Client: My target is a bacteriophage uracil-DNA glycosylase inhibitor, an acidic protein that mimics DNA. Where does my antibody Fv sit on it?

Target: MTNLSDIIEKETGKQLVIQESILMLPEEVEEVIGNKPESDILVHTAYDESTDENVMLLTSDAPEYKPWALVIQDSNGENKIKML

Starting design: VH: EVQLLESGGGLVQPGGSLRLSCAASGFTFSDYAMSWVRQAPGKGLEWVSSILGGGRTTYYADSVKGRFTISRDNSKNTLYLQMNSLRAEDTAVYYCARDTGKNNFYFGGLDVWGQGTTVTVSS VL: QAVLTQPASLSASPGASASLTCTLRSGISVGGPKIYWYQQKPGSPPQYLLRYSPKSEKQQGSGVPSRFSGSKDASANAGILLISGLQSEDEADYYCMITGLSEIVFGGGTKLTVL

Folding the sequences together gives this model.
Amino acid sequence: MTNLSDIIEKETGKQLVIQESILMLPEEVEEVIGNKPESDILVHTAYDESTDENVMLLTSDAPEYKPWALVIQDSNGENKIKML
Amino acid sequence: EVQLLESGGGLVQPGGSLRLSCAASGFTFSDYAMSWVRQAPGKGLEWVSSILGGGRTTYYADSVKGRFTISRDNSKNTLYLQMNSLRAEDTAVYYCARDTGKNNFYFGGLDVWGQGTTVTVSS
Amino acid sequence: QAVLTQPASLSASPGASASLTCTLRSGISVGGPKIYWYQQKPGSPPQYLLRYSPKSEKQQGSGVPSRFSGSKDASANAGILLISGLQSEDEADYYCMITGLSEIVFGGGTKLTVL
Repeated sequence: MTNLSDIIEKETGKQLVIQESILMLPEEVEEVIGNKPESDILVHTAYDESTDENVMLLTSDAPEYKPWALVIQDSNGENKIKML
Repeated sequence: EVQLLESGGGLVQPGGSLRLSCAASGFTFSDYAMSWVRQAPGKGLEWVSSILGGGRTTYYADSVKGRFTISRDNSKNTLYLQMNSLRAEDTAVYYCARDTGKNNFYFGGLDVWGQGTTVTVSS
Repeated sequence: QAVLTQPASLSASPGASASLTCTLRSGISVGGPKIYWYQQKPGSPPQYLLRYSPKSEKQQGSGVPSRFSGSKDASANAGILLISGLQSEDEADYYCMITGLSEIVFGGGTKLTVL
């Protein structure tokens, strides 16, 4: 079992709770990330109130939940993208 | 100055169709997600649909899924809402709004609004 | 149950403060979503006021007076719009809004009367 909050903490130092997850098509992910994944992507979201940042962990679909990218969106809506 | 101007509202019979337009100026249109929000007479605000800056990713309220289609033409700085199979409950002022959260998976606030265009669905 | 609940009306005197609440449905913690606030005067489109952020001192919409501020009340599971030094021009409808990955949700709105 993959603990997605642990992955976020490892990559960012942030202890956050996943609030929701949505499955997205490769073309939709490419629109935001600039890279096209090979399969559908789960976008798991959390919010860091102390920094006012949205944190989105992108993984493959169940059952693997393989980390693919991390996106941190600042208070102005600008994305910092890290491929995993 | 950032401006949004809706047009295309009017009177239409139930089951009919109507296409709304929203002309954008004063900002880089393709950098921003855009939304349609409606307000029935004497009622509150209801989100209808949103589209990301590139135009590939769209979202709809359950009440309009399958009947409404949001789209954009970034070369014309124009947002559209195609409304089919209209019902009386679709009667409202329709607002176009810009999202502060640029091209992303997550919507921000709607920081700029147009004046609205009125759609009336009546026999 | 509605996702966001706002009282239908609120009255306050000029110069006083008004505290407008936006209560989230059970199952949605106020600590999770960003909460946005909008003002609408009769015959006009809504206008963005602000969103709550404990970090940022500049979360106001363009031209919004500093007497407007936001907060969260975890014990009530609610967002709060605080308007201090009330003026007659603050009489309006006020909507809260939250966003998620695939939807935007508005509260039912509060009519503020300044008497």

Consultant: It is modelled across the target's strands, a neighboring helix and acidic loops. None of these binders has been made or assayed; structures and binding effects alike are predictions. Numbering runs sequentially along each chain. Binder residues carry VH or VL, and unmarked residues are the target's.

Client: What about VH Y106->F + VL L101->F? The tyrosine rests on T45 and N54, the leucine on E20, I22, V43 and T45.

Consultant: This candidate underperforms the start in silico. VH F106 adds M56 and VL F101 reaches M24, so the contacts don't readily explain the loss.

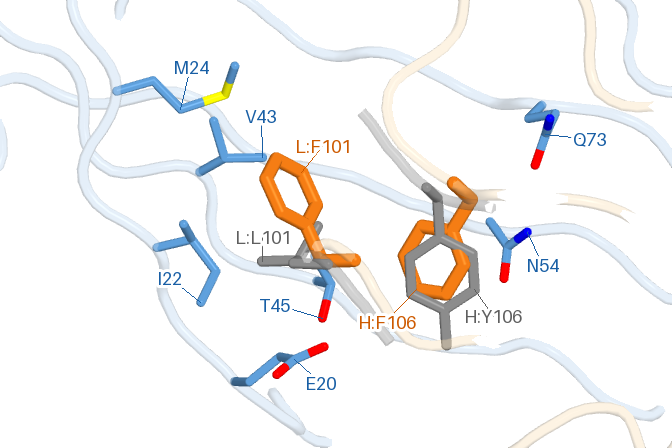
VL L101->F + VH Y106->F near I22, T45 and N54, with old side chains gray, new ones orange and target residues blue. Only one of the repeated predictions is pictured each time, with dashes for its possible hydrogen bonds; the text counts only contacts that most of the models share.

Client: And VL K34->R + VL K55->A? These lysines touch Y47 and T51, respectively.

Consultant: It ties with the start, which stays. VL R34 keeps Y47, forms a salt bridge with D52, and hydrogen-bonds to Q73 and the D52 and D74 backbones. VL A55 touches S50 and T51. Extra bonds need not improve a design.

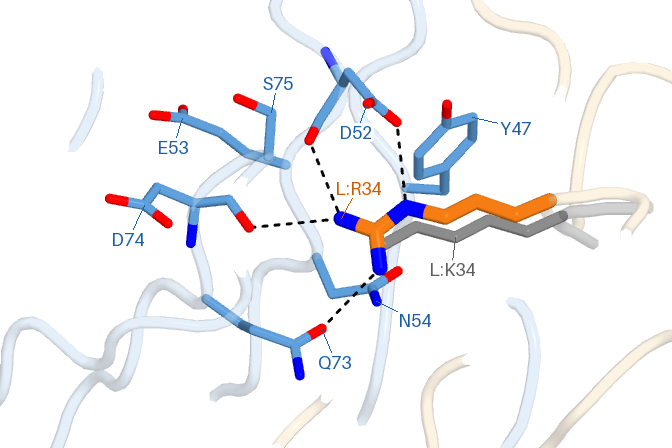
VL K34->R near Y47, D52, Q73 and D74.

Client: How about VH F107->D + VL P33->Y + VL K34->R? The phenylalanine has no stable contact, the proline grazes Q19, and the lysine meets Y47.

Consultant: It outperforms the start in silico and becomes the best design so far. VL R34 makes the same polar network, VL Y33 skims Q19, E20 and Y47, and VH D107 finds no steady partner. No single change can take the credit.

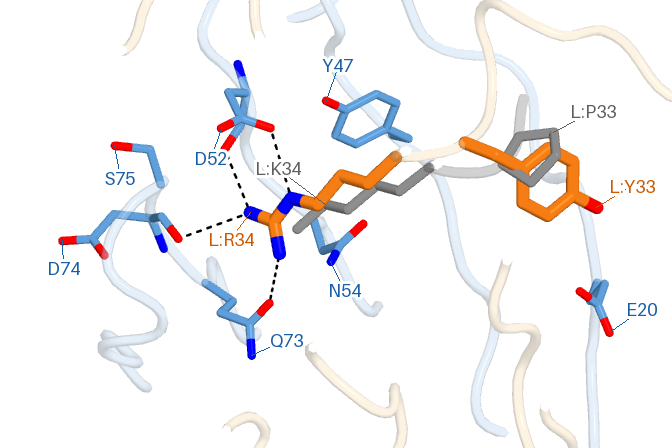
VL K34->R + VL P33->Y near E20, Y47 and D52.

Client: What does VH L52->K + VL S56->K do? The leucine leans on E31; the serine has no lasting contact.

Consultant: It comes out level with the best design so far and isn't kept. VH K52 only brushes E31 and VL K56 stays unengaged. Positive charge probably needs a well-placed partner, even on an acidic target.

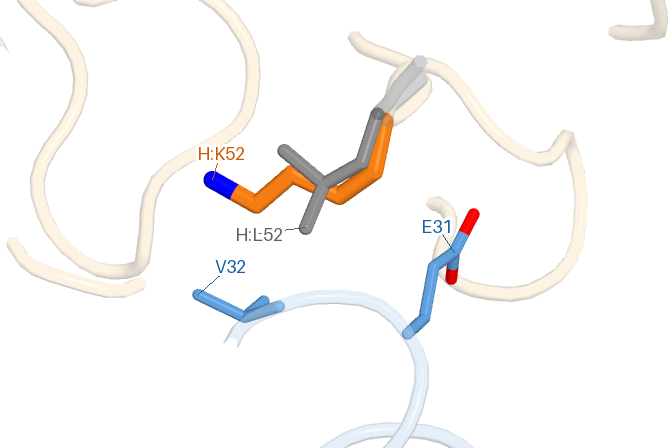
VH L52->K beside E31 and V32.

Client: And VL Y33->P + VL R34->K? The tyrosine skims the surface, while the arginine engages Y47, D52, Q73 and D74.

Consultant: The reversal underperforms in silico. VL P33 grazes Q19 and VL K34 retains only Y47. Since VH D107 remains, the VL pair evidently contributes to the earlier gain, plausibly through the arginine's bonds.

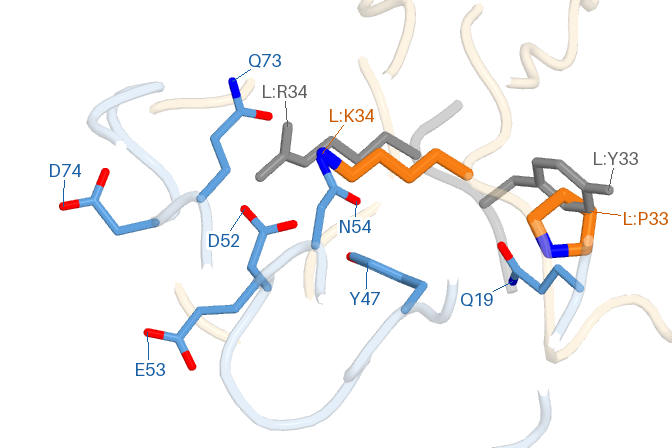
VL R34->K + VL Y33->P near Q19, Y47 and D52.

Client: What about VL R34->V + VL G100->Y? The arginine holds that network around D52; the glycine just reaches E20.

Consultant: In silico, it underperforms badly. Valine keeps only Y47, the tyrosine finds no steady contact, and the pose shifts, costing VH F105 and VH Y106 some packing. Lost polar bonds or bulk replacing glycine could be responsible.

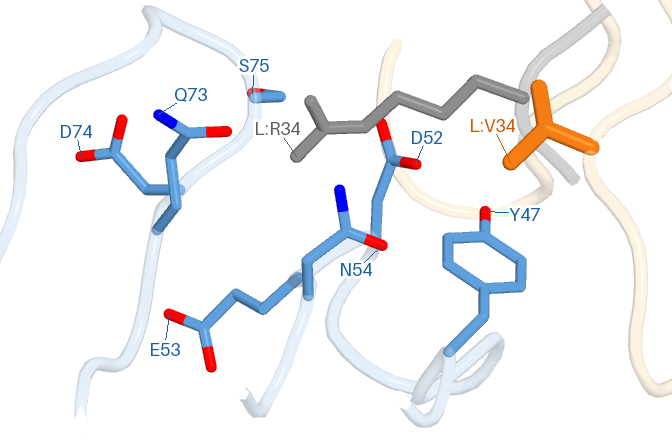
VL R34->V near Y47, D52 and Q73.

Client: How does VH T57->V + VL E103->Y fare? The threonine touches E28 and hydrogen-bonds to E31; the glutamate has no stable partner.

Consultant: It outperforms the best design so far in silico, and both changes carry forward. VH V57 gives up the E31 bonds and sits against M24 and E28. VL Y103 lies on E20, and VL S102 gains a backbone hydrogen bond there. Nonpolar packing and removing an acid near E20 may both help.

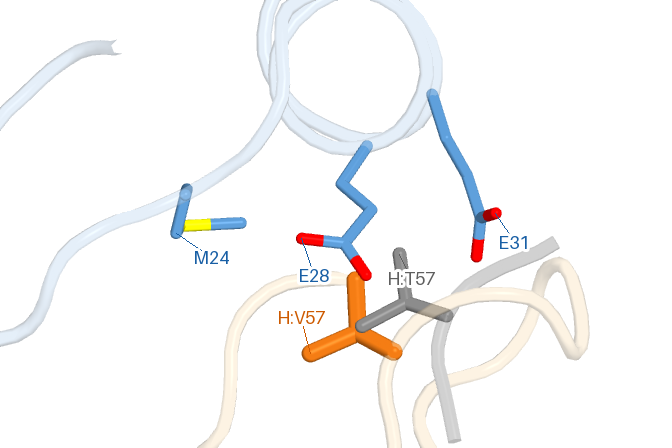
VH T57->V near M24, E28 and E31.

Client: And VH L52->I + VL Y103->F? The leucine now grazes E31 and V32, and the tyrosine covers E20.

Consultant: The prediction is essentially unchanged, so neither is adopted. Isoleucine brushes V32 and phenylalanine still covers E20, suggesting the tyrosine's hydroxyl is dispensable.

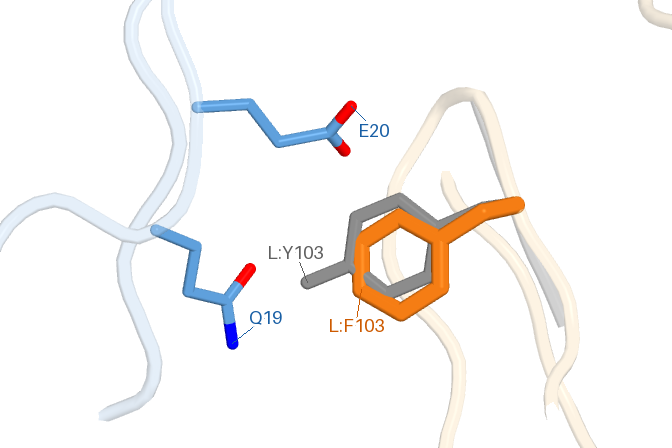
VL Y103->F beside Q19 and E20.

Client: What of VL S53->A + VL L101->D + VL S102->H? The serines hydrogen-bond to D52 and E20, respectively; the leucine rests on V43 and T45.

Consultant: This candidate underperforms by a wide margin in silico. Both serines' hydrogen bonds vanish. VL D101 bonds to T45 but leaves V43 and puts negative charge near E20. Repulsion probably compounds the lost bonds.

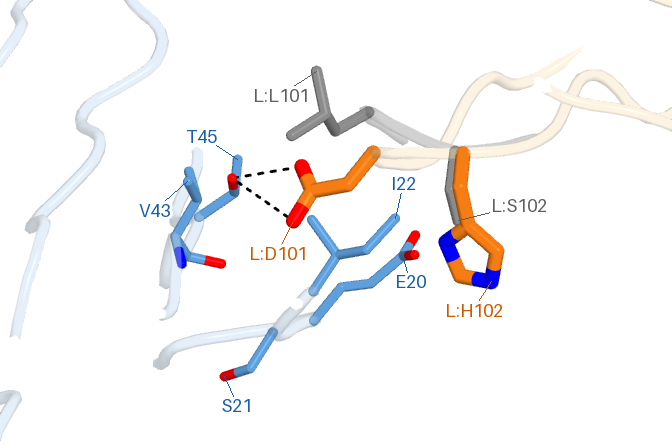
VL L101->D + VL S102->H near E20, I22 and T45.

Client: And VL R34->H + VL R51->W? Both arginines form salt bridges with D52, the latter from the framework.

Consultant: It underperforms heavily in silico. Histidine hydrogen-bonds to Y47 and D52, and tryptophan lies against D52, but both salt bridges are gone. That aspartate seems to prefer charged partners.

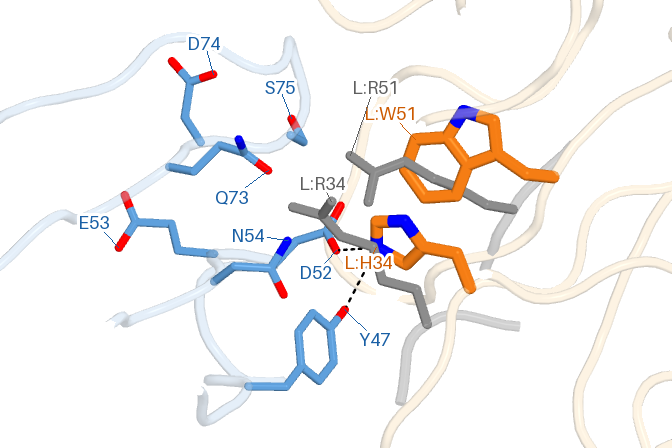
VL R34->H + VL R51->W near Y47, D52 and S75.

Client: What about VH R56->L + VL R34->Y + VL R51->K? The VH arginine touches E27, E28 and E31; the VL pair holds D52.

Consultant: In silico, this underperforms. VH L56 loses E28. VL Y34 contacts Y47, D52 and S75, and VL K51 keeps a bond to the S75 backbone. Neither forms a salt bridge with D52, so arginine's reach and shape may matter alongside charge.

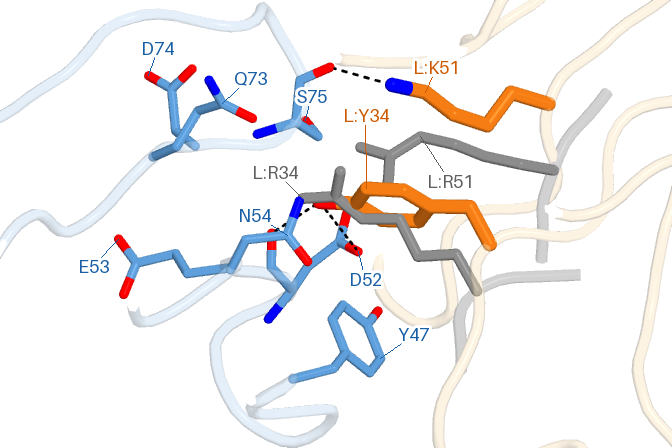
VL R34->Y + VL R51->K near Y47, D52 and S75.

Client: How about VH G101->E + VL K55->A? The glycine grazes G77, and the lysine lies along S50 and T51.

Consultant: The pair outperforms the best design so far in silico and is kept. VH E101 hydrogen-bonds to the G77 backbone, VL A55 adds D52, and VH F105 gains M24, V43 and L58. The fit may be closer overall, though neither change is isolated.

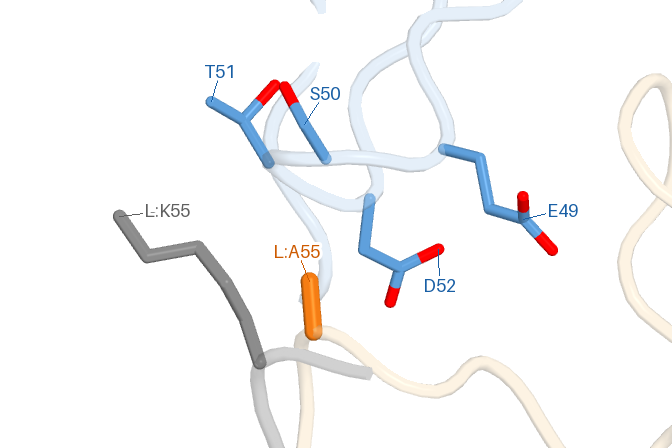
VL K55->A near S50, T51 and D52.

Client: And VH R56->K + VH F105->I + VL P54->N? The arginine meets E27 and E31, the phenylalanine nestles among M24, V32, V43, M56 and L58, and the proline touches E49.

Consultant: It underperforms sharply in silico, with no reliable placement from which to read contacts. Losing the ring from that hydrophobic patch is a plausible but unproven cause.

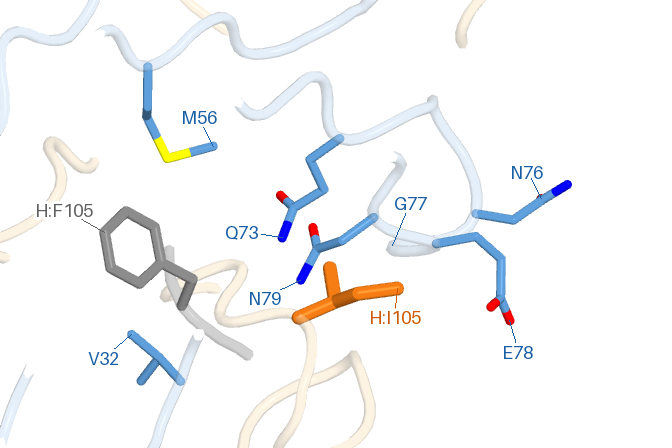
VH F105->I overlaid on the earlier design's pose, near V32, M56 and Q73.

Client: What does VL P54->R + VL L101->H do? The proline touches E49; the leucine covers I22, V43 and T45, with a backbone bond to E20.

Consultant: It underperforms severely in silico, and its binding pose is too uncertain to interpret. Polar histidine may suit that largely nonpolar surface poorly, or the proline may be shaping its loop.

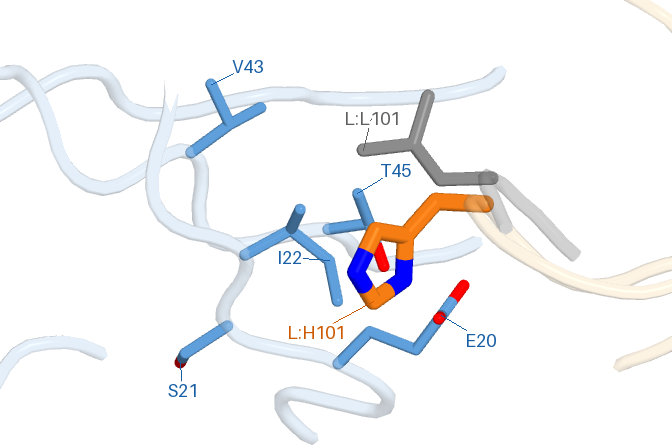
VL L101->H overlaid on the earlier design's pose, near I22, V43 and T45.

Client: And VH E101->L + VL G32->S + VL Y103->S? The originals contact G77, Q19 and E20, respectively.

Consultant: In silico, the candidate underperforms greatly. VH L101 touches N76 and G77 without the hydrogen bond, VL S32 preserves the backbone bond to Q19, and VL S103 lets go of E20. Either loss could matter.

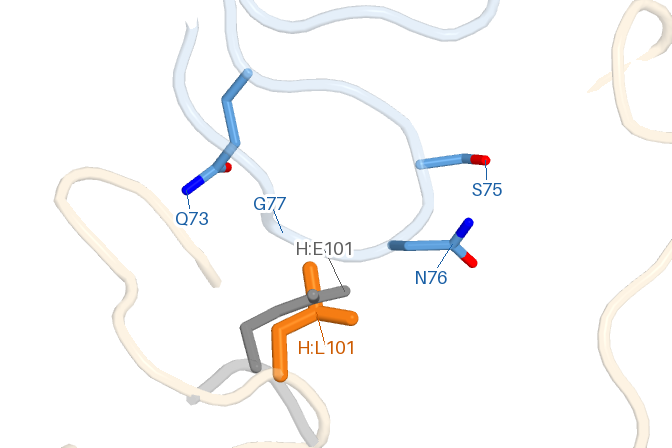
VH E101->L beside N76 and G77.

Client: Which design is best overall?

Consultant: The one combining VH T57->V + VH G101->E + VH F107->D + VL P33->Y + VL K34->R + VL K55->A + VL E103->Y. It far outperforms the start in silico, with a confidently predicted interface.

Final design: VH: EVQLLESGGGLVQPGGSLRLSCAASGFTFSDYAMSWVRQAPGKGLEWVSSILGGGRVTYYADSVKGRFTISRDNSKNTLYLQMNSLRAEDTAVYYCARDTEKNNFYDGGLDVWGQGTTVTVSS VL: QAVLTQPASLSASPGASASLTCTLRSGISVGGYRIYWYQQKPGSPPQYLLRYSPASEKQQGSGVPSRFSGSKDASANAGILLISGLQSEDEADYYCMITGLSYIVFGGGTKLTVL

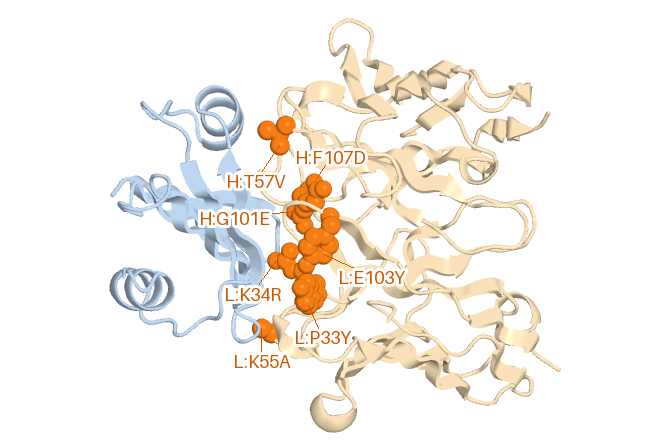
The whole final complex, with the target pale blue, the binder pale orange and side chains differing from the start as orange spheres.

Client: So what does this target want from a binder?

Consultant: The predictions favor a hydrophobic center: aromatic VH F105 and VH Y106 from CDR-H3 around M56, and VL L101 on I22, V43 and T45. Around it, they favor arginines VL R34 and VL R51 paired with D52, hydrogen bonds from VL S53, VL S102 and VH E101, an aromatic ring at VL 103 against E20, and compact VH V57 and VL A55.

They disfavor an acid near E20, giving up the D52 salt bridges, and disturbing the hydrophobic center, while unpaired lysines bring no gain. Because these changes come in groups, each position's preference remains an inference.